User: The target is a bacterial Pleckstrin homology domain-containing protein from Flavobacterium: MFAVFIAIVTMFYFSLQDNQIEINDNIVKIKGNYGINLKTSEIKSIELVNELPKISIKTNGFALQTIKKGKFKTKNGENVKLFINSIKQPIIYITTNNNEKIYYSSKEKSNEEIFDQLKNEMKK
The starting minibinder is: SPMKAYIRELLADNLSMAQNMLKDALKEAKEEGDDSPAMKADIRMLRWNIKQYKAAIEELDNQ

The two are predicted to dock like this:
């Protein structure tokens, strides 16, 4: 039986899909595999950065070449959530009121345009 | 075997993720009254993924 083979193919296919961001009604939703929902009230800051922190280990996530998604630990021992779908700069960096650190990069869309949309939602 | 343990961990991680995504989708569909074709397709896809991951873990555990 090829249940393991089918599951591996399924996992790779969905882990490689770009994470779409939906911004509606004070909610920022990062869709797709490893996705999260954030209330805008939970967001402390949104910044553009040019590099990821150095990663020590993958704690719960997917990593293939440049694509990194899920929970990782940095070399400084910090926990981060990654949604890195491309090598493109800049990268969107989000911190929450409870000190979650989230890095996002879209494969298909402009990260600068997504950043502008996020900033506009935060003003409301 | 180290390979079998690694694959099992990867499958278990993806199963847990799909289950959490399904819970969130069902909650959102109920709370927002969202019965759109896109939401229904997402739920169907997540249920199918969960079925595949569970079947694979069972297969590994029976080896």
């Amino acid at each position: 039986m090829f249940a393991v083979f089918i599951a591996i193919v399924t996992m790779f296919y969905f882990s490689l899909q770009d994470n779409q961001i939906e911004i509606n009604d004070n909610i920022v939703k990062i869709k797709g595999n490893y996705g999260i929902n954030l209330k805008t009230s939970e967001i402390k800051s949104i910044e553009l950065v040019n590099e990821l922190p150095k990663i020590s280990i993958k704690t719960n996530g997917f990593a293939l070449q440049t694509i990194k998604k899920g929970k990782f630990k940095t070399k400084n021992g910090e926990n981060v959530k990654l949604f890195i779908n491309s090598i493109k700069q800049p990268i969107i960096y989000i911190t929450t009121n409870n000190n979650e650190k989230i890095y996002y990069s879209s494969k298909e869309k402009s990260n600068e345009e997504i950043f502008d949309q996020l900033k506009n939602e935060m003003k409301k | 075997s180290p390979m079998k343990a690694y694959i099992r961990e990867l499958l278990a991680d993806n199963l847990s993720m799909a289950q959490n995504m399904l819970k969130d989708a069902l909650k959102e569909a109920k709370e927002e009254g969202d019965d759109s074709p896109a939401m229904k397709a997402d739920i169907r896809m997540l249920r199918w993924n969960i079925k595949q991951y569970k079947a694979a873990i069972e297969e590994l555990d029976n080896q």
Where do they meet?

Expert: The binder's second helix lies along the target's opening helix, from Met1 to Phe14. Its first helix reaches target Met11, Lys29 on a strand, and the loop around Asn33 and Tyr34. All structures and outcomes here are computed, with no experimental check.

User: Call the best design so far the template. True or false: N14F changes predicted binding very little.

Expert: False; predicted binding improves. Binder Asn14 rests against target Met11 in the first helix. Phenylalanine keeps that contact and adds target Phe62, and its ring probably suits these nonpolar neighbours better than an amide does. N14F enters the template.

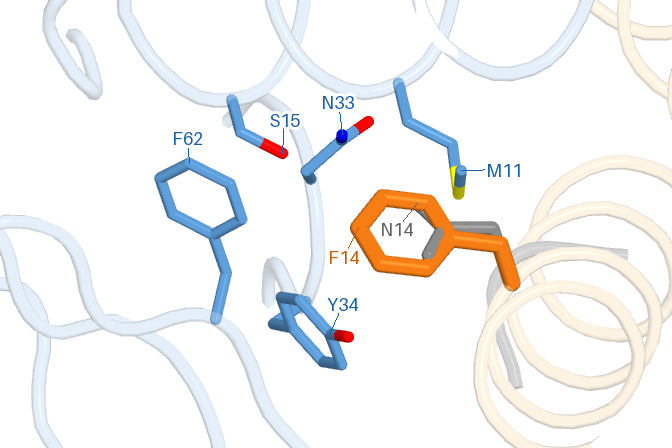
N14F near target Met11 and Phe62, with the old side chain gray, the new one orange and target residues blue. In every panel, a dashed line is a polar contact in that particular model; only those that persist from model to model count as bonds in the text.

User: Characterise the outcome of M21I.

Expert: Predicted binding is impaired. Binder Met21 lies against target Asn33, whereas isoleucine only grazes Gly32 and Asn33. The shorter side chain, branched near the backbone, may fit this loop poorly. Binder Asp13 gains a hydrogen bond to target Asn60, but the template stays.

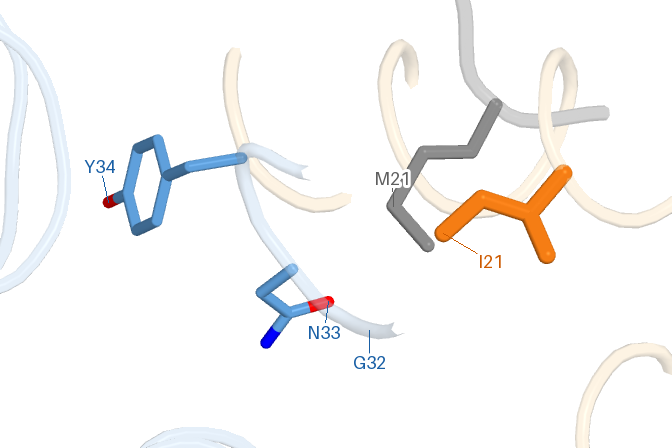
M21I beside target Gly32, Asn33 and Tyr34.

User: What happens when the binder carries M45V?

Expert: Binding is expected to improve. Both side chains meet target Phe14 from the second helix, and binder Glu28 gains a hydrogen bond to target Asn37. Compact valine may cover the ring with less flexibility to lose. The replacement is carried forward.

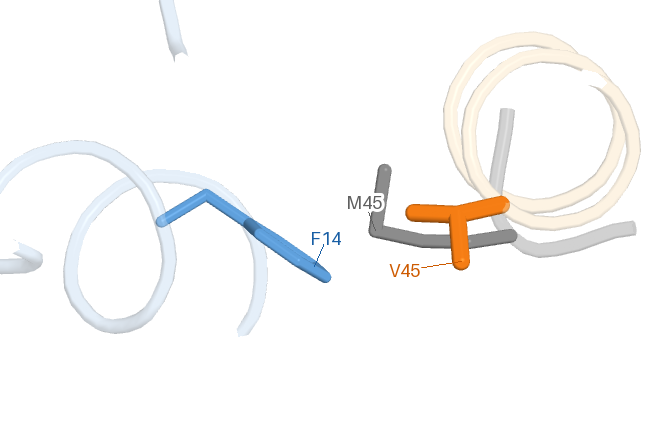
M45V beside target Phe14.

User: Would you keep or drop L10F with M17N?

Expert: Drop it; predicted binding suffers. In the first helix, binder Phe10 meets target Met11 as leucine does. Asn17 retains target Tyr34 but loses methionine's contact with Asn33, which binder Met21 also leaves. Thinner loop coverage may be the cost, though neither replacement is tested alone.

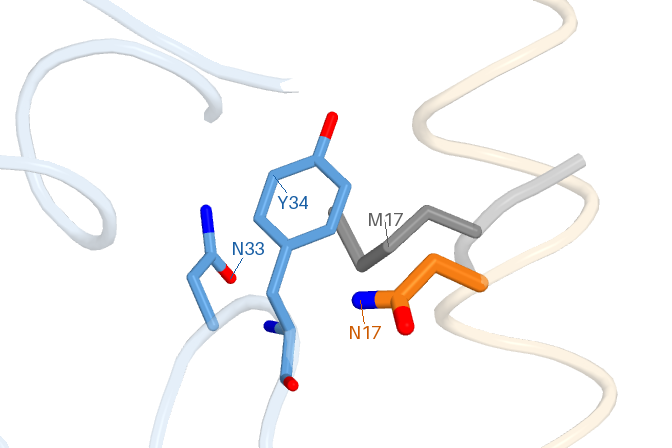
M17N beside target Asn33 and Tyr34.

User: Is the design with M21L and E28I worse than the template?

Expert: No, it is predicted to bind better. Binder position 21 shifts from target Asn33 to Gly35. Ile28 gives up glutamate's salt bridge to target Lys29 and hydrogen bond to Asn37, and nestles against both instead. Binder Phe14 loses target Phe62. Close packing may be worth more here than the polar links, but the credit belongs to the pair, and both join the template.

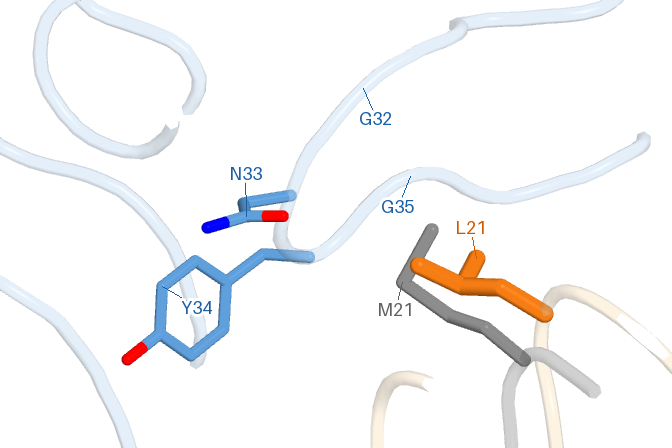
M21L beside the target loop from Gly32 to Gly35.

User: True or false: D42E changes binding very little.

Expert: True, as modelled. Binder Asp42, early in the second helix, forms a salt bridge with target Lys31 but sits near the like-charged Glu22. Glutamate pairs with target Lys29 instead, apparently an even trade. The template keeps Asp42.

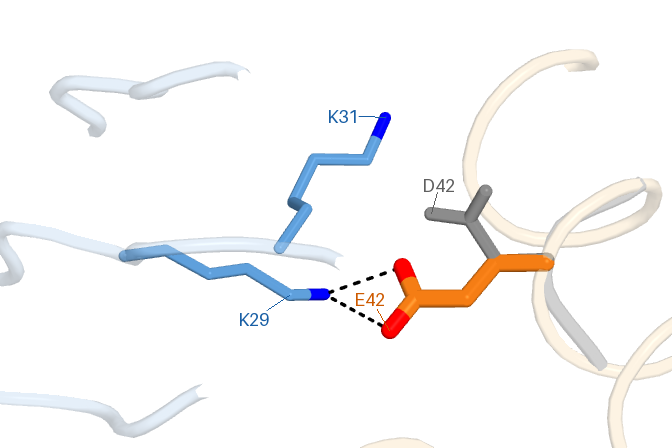
D42E near target Lys29 and Lys31.

User: Characterise the outcome of M17Y with A56V.

Expert: Predicted binding is severely impaired. In the template, binder Met17 meets target Asn33 and Tyr34, and Ala56 meets target Val4. The new design has no reliable bound arrangement. Either added bulk could be responsible.

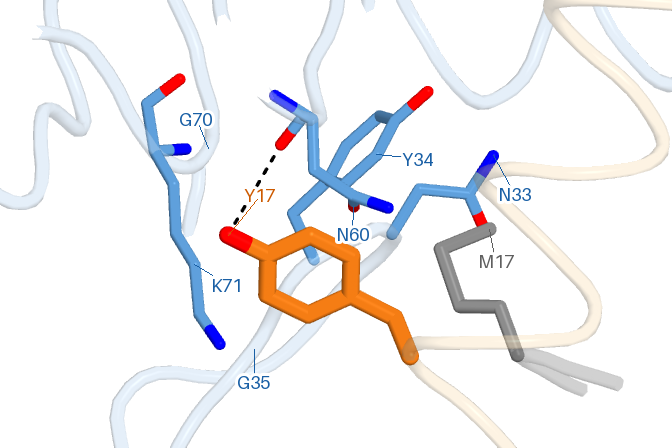
M17Y near target Asn33, Tyr34 and Gly35.

User: What happens with E59K?

Expert: Computed binding deteriorates sharply. Binder Glu59, late in the second helix, touches target Met1 and Ala3 and hydrogen-bonds to the backbone from Met1 to Val4. Lysine merely leans on Val4, and binder Trp48 loses target Thr10. The start of a helix exposes backbone NH groups and a partial positive charge, which probably explains the preference for a carboxylate.

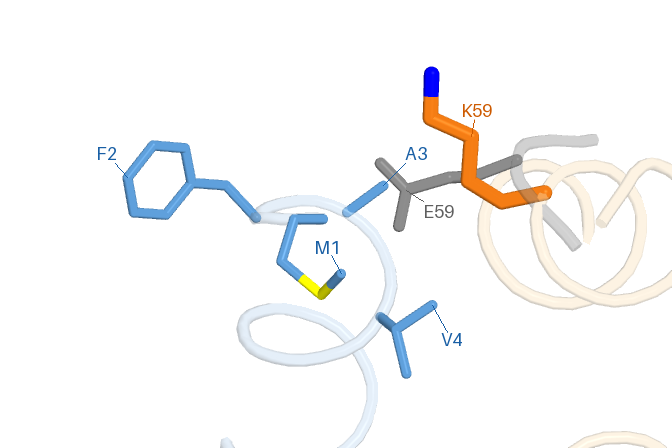
E59K beside target Met1, Phe2, Ala3 and Val4.

User: Keep or drop Y53H?

Expert: Drop it; predicted binding suffers badly. Binder Tyr53, midway along the second helix, spans target Ala7, Thr10 and Met11. The smaller, more polar histidine misses Met11. Binder Leu21, Ile28 and Asp42 also lose target Gly35, Asn37 and Lys31, respectively. New contacts from binder Tyr6, Ile7 and Glu9 to target Ala63, Ile8 and Lys58 apparently cannot compensate.

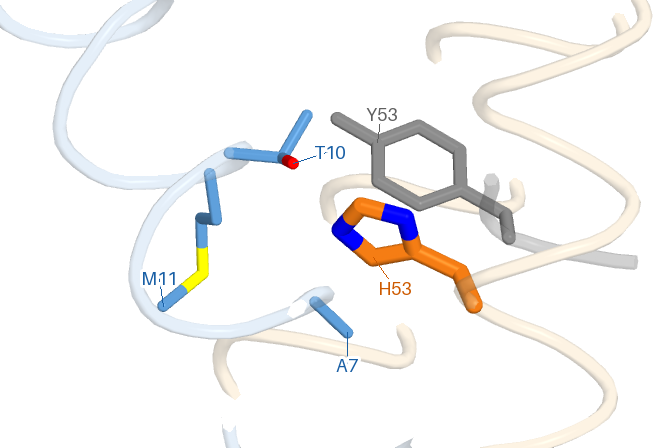
Y53H beside target Ala7, Thr10 and Met11.

User: Is D42S worse than the template?

Expert: Yes, far worse in the prediction. The binder sits differently, and serine only brushes target Phe14, without aspartate's salt bridge to Lys31. Since glutamate is tolerated, a negative charge here may help position the binder by pairing with a target lysine.

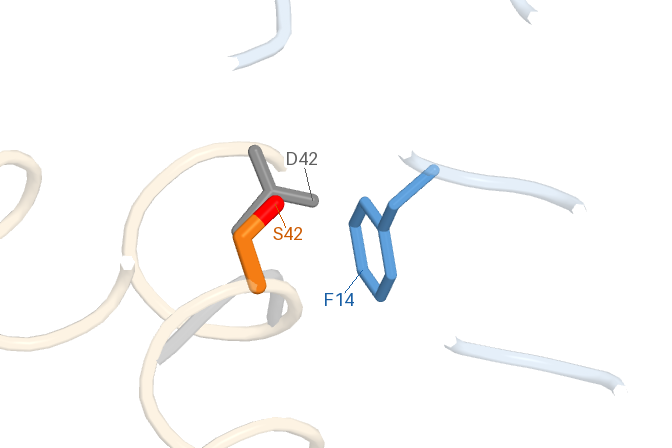
D42S near target Phe14, with the old binder laid onto the new pose.

User: True or false: N49F changes binding very little.

Expert: False; modelled binding deteriorates greatly. Binder Asn49 lies against target Phe14 from the second helix. An aromatic partner might seem suitable, but no dependable complex emerges, perhaps because the ring lacks room.

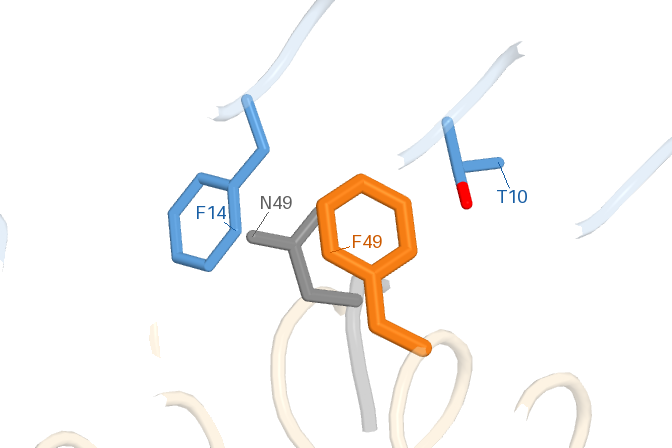
N49F near target Thr10 and Phe14.

User: Characterise the outcome of W48L with L60W.

Expert: Binding is predicted to be heavily impaired. Binder Trp48 covers target Thr10, while leucine finds no stable partner. At the end of that helix, Trp60 keeps leucine's contact with target Val4 and adds Met1. Binder Gln52 gains a hydrogen bond to target Thr10, and binder Leu11 loses target Met11. Losing the large ring at 48 may matter, but the replacements cannot be separated.

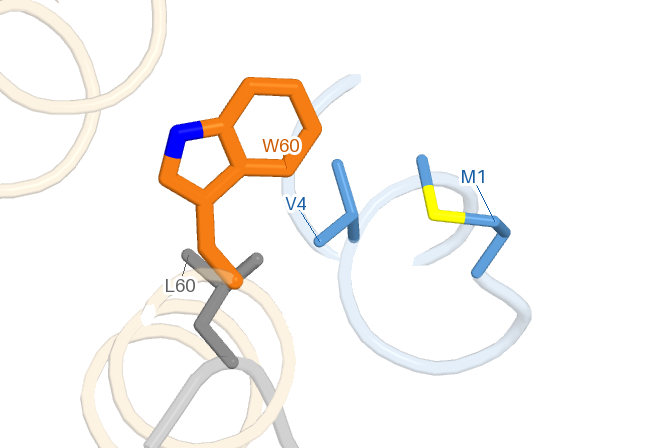
L60W beside target Met1 and Val4.

User: What happens with M17E and N49I together?

Expert: Expected binding falls steeply. Binder Glu17 holds target Tyr34 but not Asn33, while Ile49 adds target Thr10 to its contact with Phe14. That target ring exchanges binder Val45 for Leu21, and binder Phe14 regains target Phe62. The added contacts do not rescue the design, and this pair alone cannot show which replacement hurts.

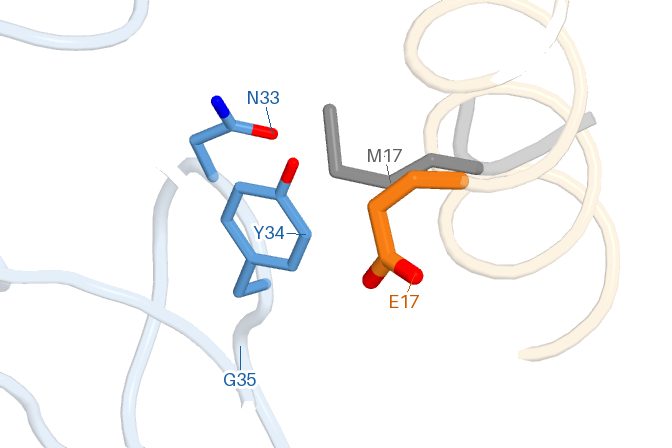
M17E beside target Asn33, Tyr34 and Gly35.

User: Keep or drop N49I by itself?

Expert: Drop it; predicted binding suffers severely. Where asparagine sits against target Phe14, isoleucine yields no trustworthy placement of the binder, so it could account for the previous loss. Together with phenylalanine, it suggests that bulky hydrophobic groups suit this spot less than a small polar one.

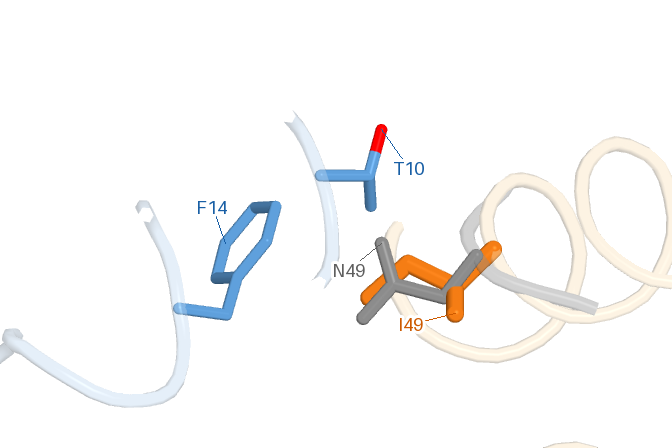
N49I near target Thr10 and Phe14, with the variant laid onto the earlier design's pose.

User: Is A56M worse than the template?

Expert: Yes, it is predicted to be much worse. Binder Ala56 meets target Val4 with just a methyl group, and methionine leaves the bound arrangement uncertain. The helices probably approach too closely for more bulk, which also fits the design containing A56V.

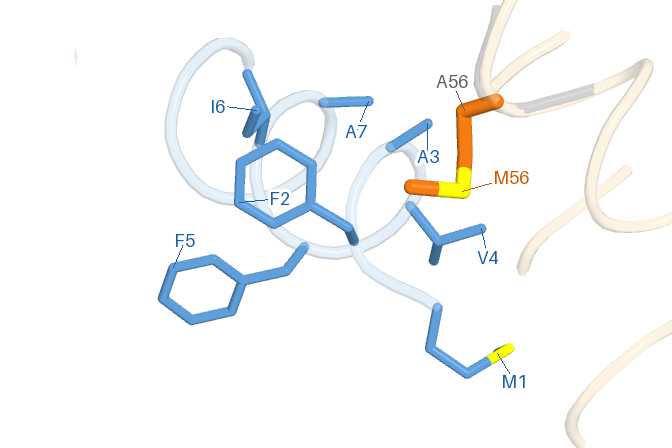
A56M near target Ala3, Val4 and Ala7, with the variant laid onto the earlier design's pose.

User: True or false: F14L changes binding very little.

Expert: False; computed binding drops markedly. Leucine still touches target Met11, as binder Phe14 does, but binder Leu10, Leu11 and Tyr53 all lose it. The ring may organise this whole cluster in a way that neither leucine nor asparagine matches.

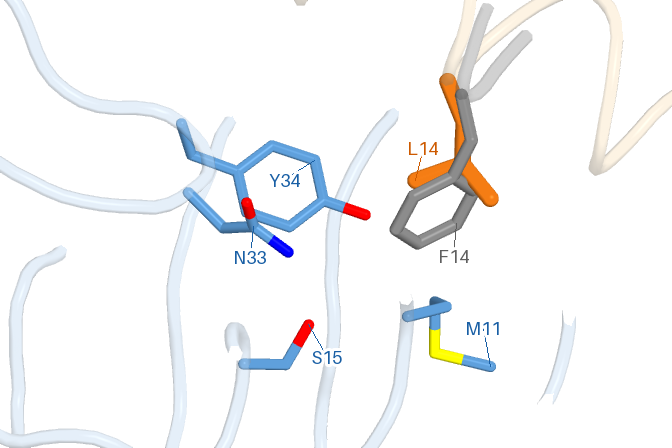
F14L near target Met11, Ser15, Asn33 and Tyr34.

User: Characterise the outcome of Y53M.

Expert: Predicted binding is strongly impaired. Tyrosine's coverage of target Ala7, Thr10 and Met11 gives way to a complex that cannot be modelled reliably. With histidine also faring poorly, a broad ring seems to matter more than aromaticity or hydrophobicity alone.

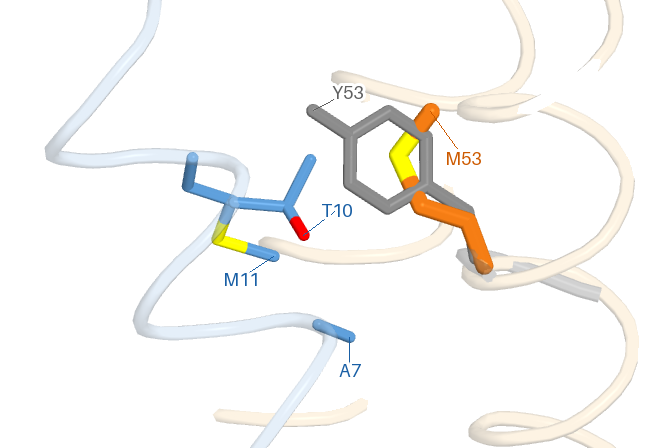
Y53M near target Ala7, Thr10 and Met11, with the variant laid onto the earlier design's pose.

User: Which design is best overall?

Expert: The template with N14F, M45V, M21L and E28I, predicted to bind far better than the start: SPMKAYIRELLADFLSMAQNLLKDALKIAKEEGDDSPAMKADIRVLRWNIKQYKAAIEELDNQ

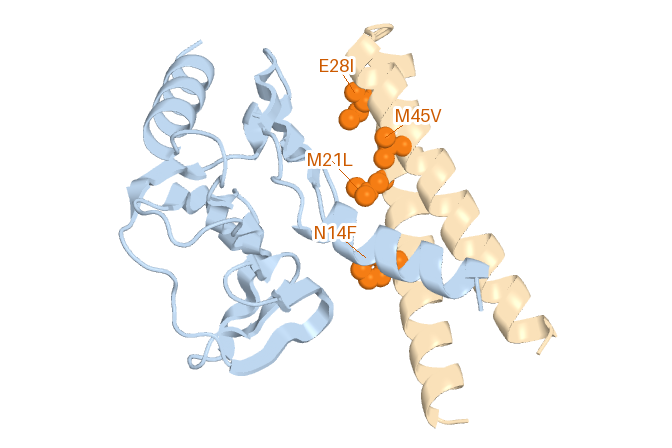
The final complex, with the target pale blue, the binder pale orange and side chains that differ from the start as orange spheres.

User: What does this target want from a binder?

Expert: The predictions favor nonpolar coverage of its opening helix. Binder Phe14 and Tyr53 gather around target Met11 with Leu10 and Leu11. Compact Val45 and polar Asn49 suit target Phe14, and tiny Ala56 suits target Val4. Acidic side chains are favored at binder 59, to cap the target helix, and at 42, to reach a target lysine.

Along the target's loop and strands, the predictions favor binder Leu21 with Ile28 as a pair. Binder Met17, Trp48 and Leu60 look worth retaining, though they are only replaced in combinations. The changes to avoid are bulk at binder 49 or 56, smaller side chains at 14 or 53, isoleucine at 21, and loss of the negative charge at 42 or 59.